# Side-chain changes in a nanobody against elongation factor 1-beta

This site on elongation factor 1-beta from a Candidatus Woesearchaeota archaeon posed a mixed chemical problem: nonpolar strand residues lay between an acidic loop and a pair of arginines. The binder, a 116-residue nanobody, therefore faced both greasy and charged surfaces. All structures were modeled, and every binding outcome was a prediction rather than a measurement.

Target sequence: MGFAVVTLKVMPSSPDTNLEELEIKVKEEITKFAGDGETKTEIKPVAFGLNSLNIIFVMDETKGSPDPVAEIVDKFEEVNSAEISDVRRALG

Starting nanobody: QVQLQESGGGLVQAGGSLRLSCVASGRTSDDMLTVWFRQAPGKERKFVAAIHEDIGLYAESVKGRFTISRDNAKNTVHLQMNSLKPEDTAVYYCHSYDFRTEENYWGKGTQVTVSS

The predicted pose of the binder on its target:
Amino acid sequence: MGFAVVTLKVMPSSPDTNLEELEIKVKEEITKFAGDGETKTEIKPVAFGLNSLNIIFVMDETKGSPDPVAEIVDKFEEVNSAEISDVRRALG
Amino acid sequence: QVQLQESGGGLVQAGGSLRLSCVASGRTSDDMLTVWFRQAPGKERKFVAAIHEDIGLYAESVKGRFTISRDNAKNTVHLQMNSLKPEDTAVYYCHSYDFRTEENYWGKGTQVTVSS
């Protein structure tokens, strides 16, 4: 049974985007995919006034690839881009 | 060589609480994933909770009742189990994966018994 530590990087569409509200919407999609779990959110400056929302979560590898979560979030109107920026797999 | 030792199990009435500990002895890296599993008699081993740094994952059956946490200073992972139910009765095992060495470690388990 294996697990992975996954980072989802979300670029908002504008410096005015409410990151707290966006974080909630993104976490809901993560929960639909990975199930019950906690996340860690890091807000990282990218350019003047613009920040990326980086959300880290642990998942059971039997749930498949996390790519669909990024694809769903990428389509949010308040999101410029979303991608899986890191996957660290635990083989067990 | 790393060894894991679970503790904190015992007999408790339904609604009660227990705190399990998984202590790693030996030289560990700073990049460990730790998972709690449980196995009831005659059943397959089931996932309970996992932690990497401060990022946790829980089985739906324990969400809101169990909390996994890490104390890096003591190389210890805890599982706080609240609002215990008879169906939580099992042997609880910890398992760790070290991302730097790609090694797996298992504890020998601790018994949790929840009475009605």

Numbering is sequential along each chain, not by an antibody scheme. Each step mutated the best design so far, called the reference, and was compared with it.

Step 1. Mutating Val35 to Tyr, Leu57 to Phe and Phe99 to Leu brought a large decline in predicted binding. No reliable pose emerged. Binder Val35 and Leu57 had both rested on target Phe3, where larger rings may have caused crowding, while Leu99 offered less surface toward target Val5 and Arg88 through Ala90.

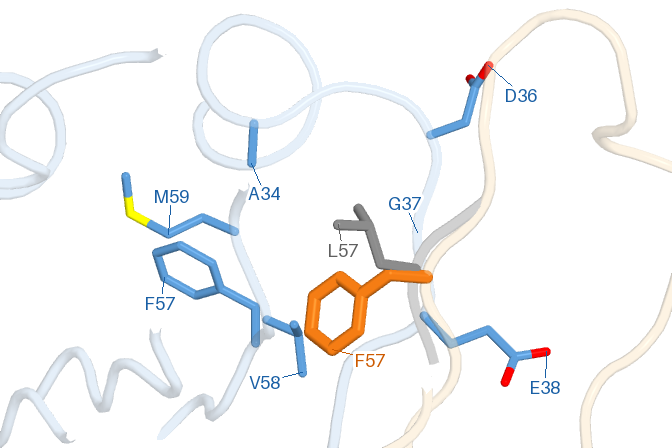
Leu57 to Phe on the reference pose near target Ala34, Val58 and Met59, with the old side chain gray, the new one orange and target residues blue. Each close-up shows one of several predicted models, with close polar atoms joined by dashes; the discussion ignores those that don't recur across predictions.

Step 2. For His52 to Leu, Ala59 to Tyr and Asn104 to Phe, the prediction was much worse binding. The complex could not be placed with confidence. His52 had contacted target Val5, and Ala59 had no steady partner. Phenylalanine could not reproduce Asn104's hydrogen bond to the target's Leu91 backbone, one possible cost.

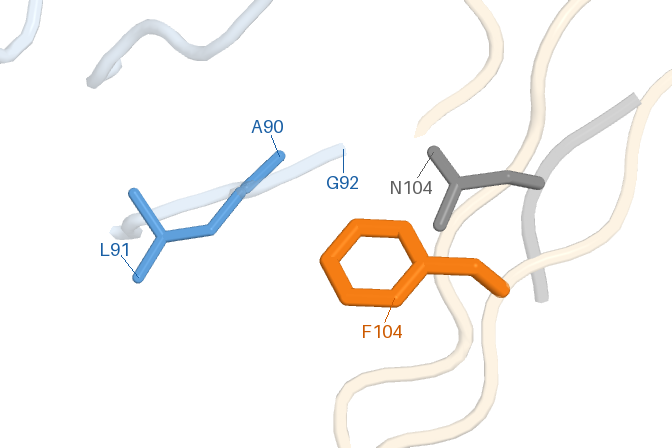
Asn104 to Phe beside target Ala90, Leu91 and Gly92.

Step 3. When Gly56 to Glu, Leu57 to Asp and Tyr97 to Leu were modeled, the complex was strongly destabilized. Its pose became uncertain. Gly56 in CDR2 had shared a backbone hydrogen bond with target Glu38, so new negative charges beside that acidic loop were plausibly repelled. Tyr97 had lain against target Ala90 and Leu91.

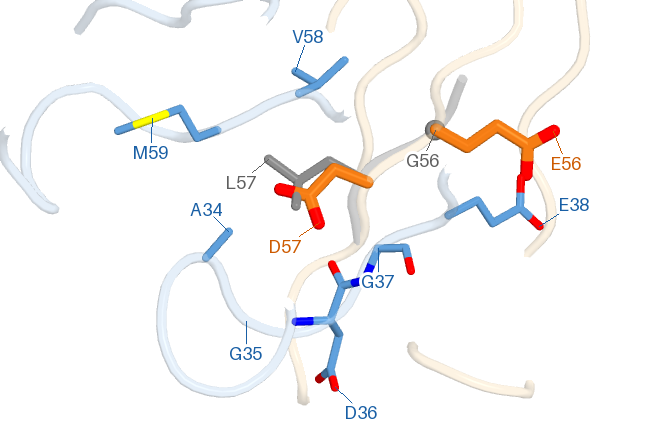
Gly56 to Glu and Leu57 to Asp on the reference pose near target Asp36, Glu38 and Val58.

Step 4. With Ala59 to Leu, Tyr97 to Phe and Phe99 to Trp, the predicted grip was far looser. No dependable pose remained. In CDR3, residue 97 lost its hydroxyl and residue 99 gained bulk that may not have suited the surface around target Val5 and Ala90. The individual effects were not separated.

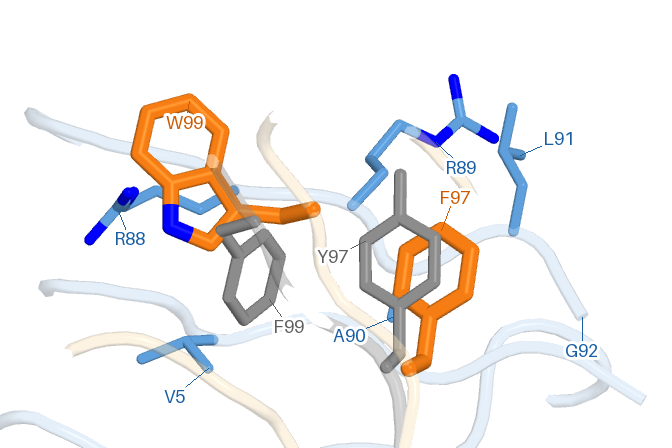
Tyr97 to Phe and Phe99 to Trp on the reference pose near target Val5 and Arg88 through Gly92.

Step 5. The computed effect of Leu33 to Gln and Tyr58 to Asn was a sharp reduction in target engagement. The binding mode was unresolved. Glutamine put a polar amide where Leu33 in CDR1 had covered target Phe3, probably a poor match. Tyr58 had bonded to target Asp36 through its backbone, which asparagine could in principle also do.

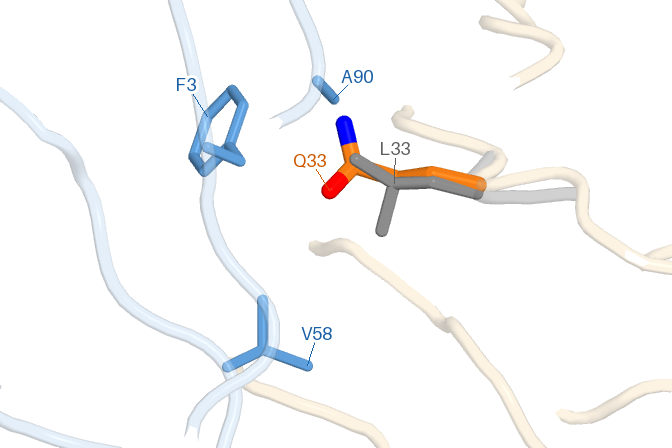
Leu33 to Gln on the reference pose near target Phe3, Val58 and Ala90.

Step 6. Introducing Glu53 to Asp and Leu57 to Thr gave a steep decline in predicted binding. The variant had no trustworthy pose. Glu53 had only grazed target Lys40, whereas Leu57 had nestled against target Phe3, Val58 and Met59. The shorter, more polar threonine was thus the likelier cause.

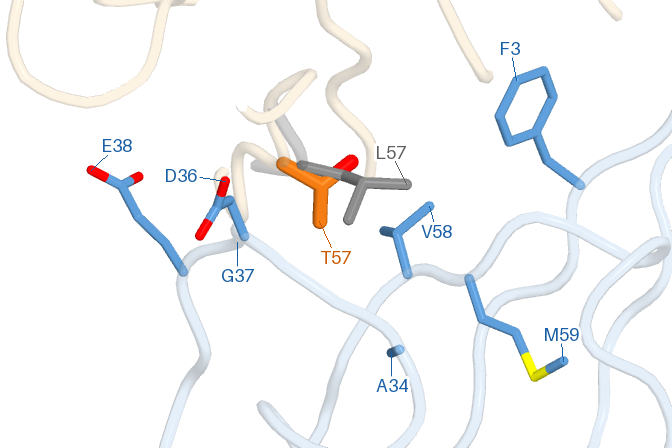
Leu57 to Thr on the reference pose near target Phe3, Val58 and Met59.

Step 7. Asp31 to Tyr with Leu57 to Ile was expected to bind much worse. No convincing complex formed. Tyrosine removed the charge behind Asp31's salt bridge with target Arg88, and isoleucine reshaped the nonpolar contact with target Val58 and Met59. Either could have mattered.

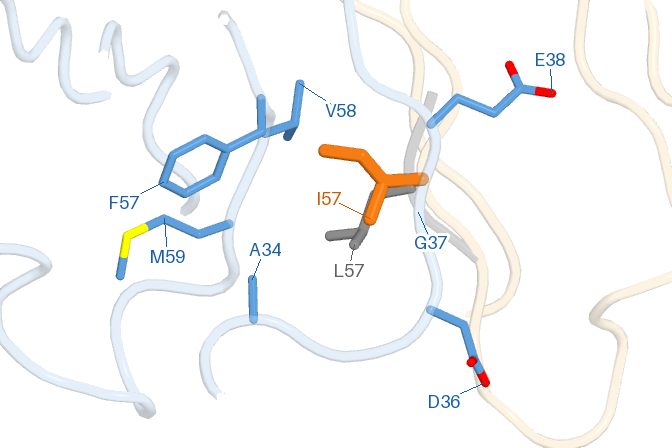
Leu57 to Ile on the reference pose near target Ala34, Val58 and Met59.

Step 8. Modeling Phe99 to Lys and Asn104 to Tyr greatly destabilized the complex. Its arrangement was left undefined. Lysine replaced a ring lying against target Arg88 and Arg89 with a like charge, and tyrosine removed the amide that had bonded to the target's Leu91 backbone.

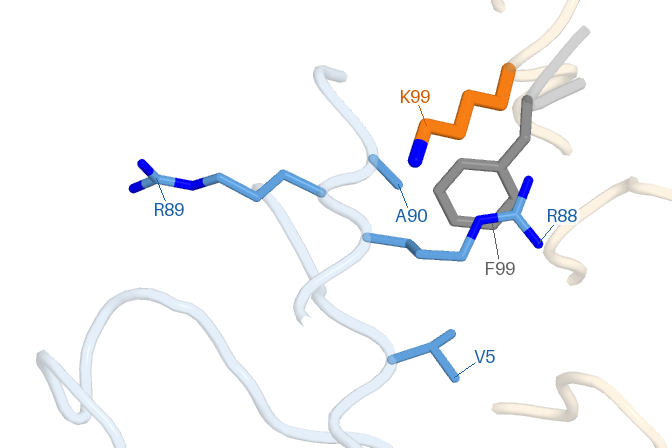
Phe99 to Lys on the reference pose near target Val5, Arg88, Arg89 and Ala90.

Step 9. With Leu57 to Ile alone, the predicted grip was far looser. Again no reliable pose emerged. Isoleucine matches leucine in size and hydrophobicity but branches nearer the backbone, suggesting that the space by target Phe3, Val58 and Met59 selected for shape. This mutation could by itself have accounted for step 7.

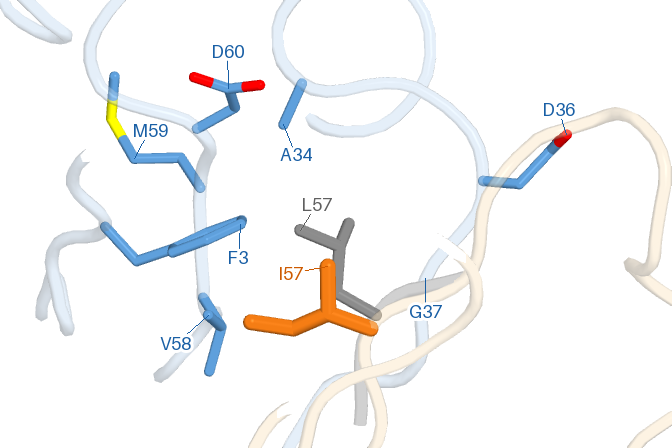
Leu57 to Ile on the reference pose near target Phe3, Val58 and Met59.

Step 10. Ile55 to Val, Leu57 to Tyr and Asn104 to Gln sharply reduced predicted engagement. The pose was uncertain. Valine trimmed a side chain that had spanned target Thr39, Lys40 and Ile56 through Val58. Tyrosine altered the shape at binder position 57, and glutamine lengthened the hydrogen-bonding side chain facing target Leu91.

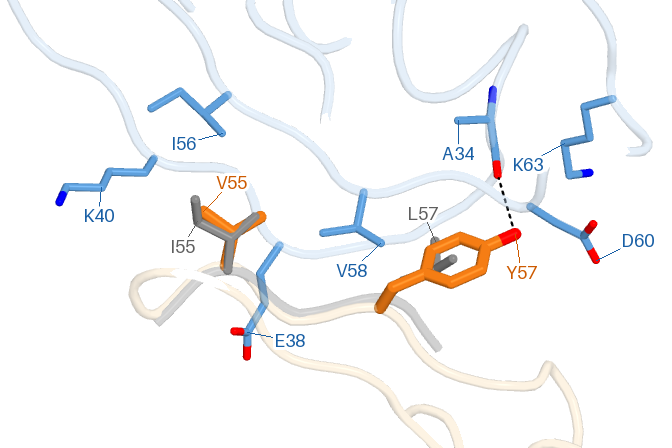
Ile55 to Val and Leu57 to Tyr near target Glu38, Lys40, Ile56 and Val58.

Step 11. Introducing Tyr97 to Asp and Asn104 to Ile produced a large decline in computed binding. No dependable complex was found. Aspartate brought charge toward nonpolar target Ala90 and Leu91, while isoleucine's side chain could not hydrogen-bond to the Leu91 backbone.

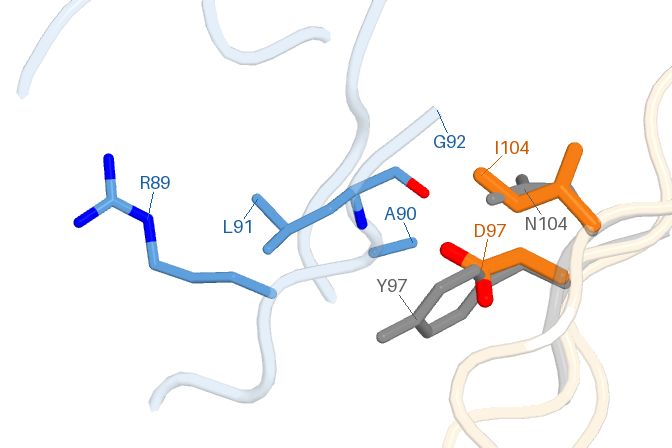
Tyr97 to Asp and Asn104 to Ile on the reference pose near target Arg89 through Gly92.

Step 12. For Gly56 to Glu and Tyr97 to Trp, much worse binding was predicted. The pose was unresolved. As in step 3, glutamate may have been repelled by target Glu38, although the larger ring beside target Ala90 and Leu91 could also have contributed.

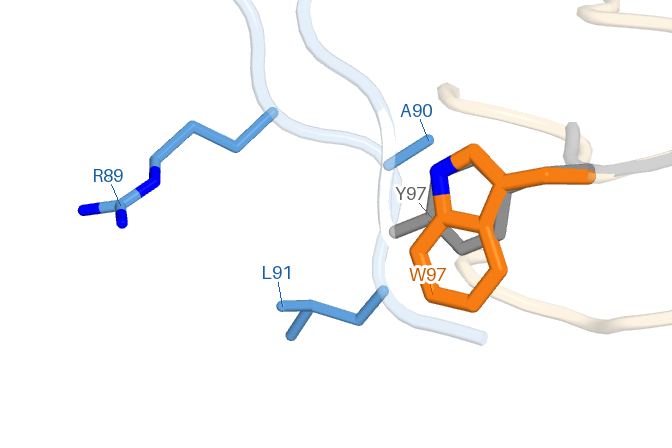
Tyr97 to Trp on the reference pose near target Arg89, Ala90 and Leu91.

Step 13. When Tyr97 to Met was modeled, the complex was stabilized. This variant replaced the starting design as the reference. Methionine kept the contact with target Ala90 but lost that with Leu91. A flexible nonpolar chain may have settled more easily, but the contacts did not explain the gain.

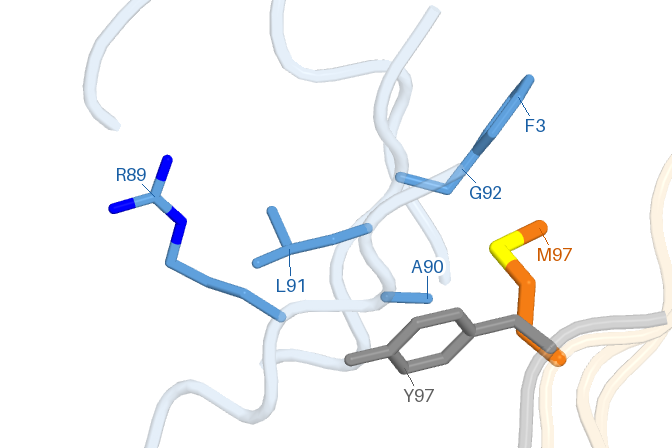
Tyr97 to Met near target Phe3, Ala90 and Leu91.

Step 14. With Asp54 to Tyr and Met97 to Tyr, the predicted grip was tighter. Both were carried forward. Restored Tyr97 regained target Leu91, leaving Tyr54 as the only difference from the start and hence the source of the gain over it. Asp54 had brushed target Glu38 and Lys40, and Tyr54 brushed only Glu38, so removing a like charge may have helped. Elsewhere, binder Val35 reached target Met1, while target Asp36 lost both its salt bridge with binder Lys63 and its unfavorable proximity to binder Glu60.

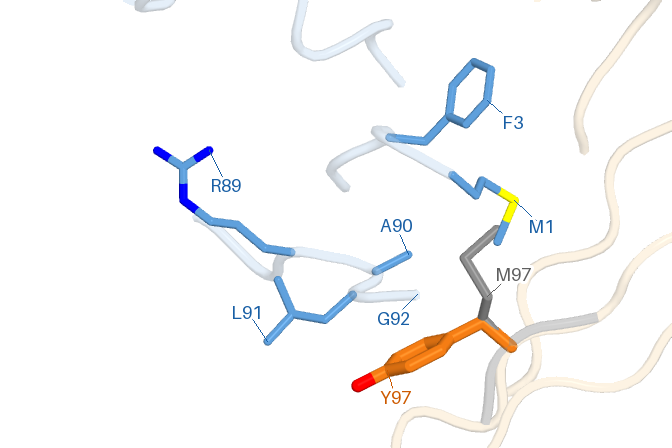
Met97 to Tyr near target Met1, Phe3, Ala90 and Leu91.

Step 15. His52 to Tyr, Tyr54 to Phe and Gly56 to Ser improved predicted engagement. The variant became the reference. Tyr52 kept the contact with target Val5 and added a hydrogen bond to Arg88. Small, neutral Ser56 preserved the backbone pairing with target Glu38 and also bonded to that backbone through its hydroxyl, while Phe54 remained peripheral. Binder Leu33, Leu57 and Tyr58 gained contacts with target Val58, Ala34 and Gly37, respectively. No single mutation could be credited.

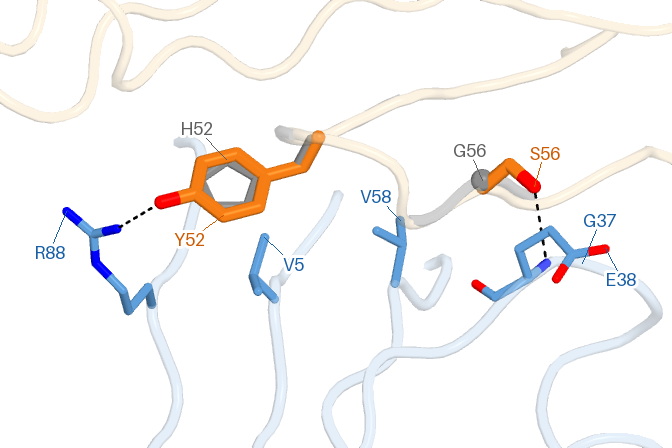
His52 to Tyr and Gly56 to Ser near target Val5, Glu38 and Arg88.

Step 16. Introducing Phe99 to Asp caused a large decline in predicted binding. The ring had covered target Val5 and Arg88 through Ala90, whereas aspartate merely skimmed Arg88. Binder Leu33 gained target Ala90, but Asp31 lost its salt bridge and Tyr97 its contact with target Leu91. Nonpolar coverage apparently mattered more here than complementary charge.

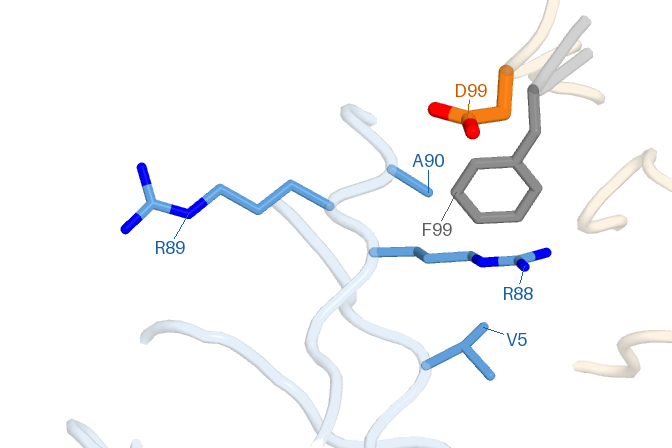
Phe99 to Asp near target Val5, Arg88, Arg89 and Ala90.

The best design came from step 15 and carried His52 to Tyr, Asp54 to Phe and Gly56 to Ser. It had a confidently modeled interface and was predicted to bind far better than the start.

Final nanobody: QVQLQESGGGLVQAGGSLRLSCVASGRTSDDMLTVWFRQAPGKERKFVAAIYEFISLYAESVKGRFTISRDNAKNTVHLQMNSLKPEDTAVYYCHSYDFRTEENYWGKGTQVTVSS

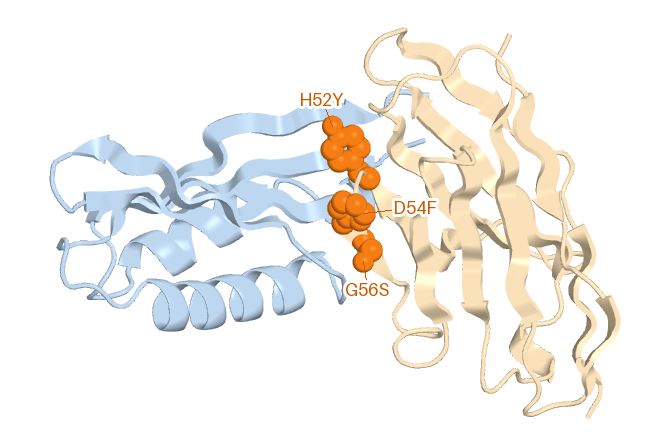
The whole final complex, with the target pale blue, the binder pale orange and side chains that differ from the start as orange spheres.

For this target, the predictions favored leucine at binder position 57, against target Val58 and Met59, and phenylalanine at 99, over target Val5 and Arg88 through Ala90. Even Ile57 or Asp99 alone was costly. The favored design also covered target Phe3 with Leu33, Val35, Phe37 and Phe47, and retained Ile55 along the target strand. Position 97 accepted tyrosine or methionine.

Around these nonpolar contacts, the predictions favored Asp31 and Tyr52 facing target Arg88, Asn104 bonding to the target's Leu91 backbone, and backbone pairing of residues 56 and 58 with the acidic loop. Several of these preferences rested only on combined mutations. An uncharged aromatic at 54 and a small neutral residue at 56 suited the models, which argued against acidic side chains near target Glu38 and against shrinking or reshaping the central nonpolar contacts.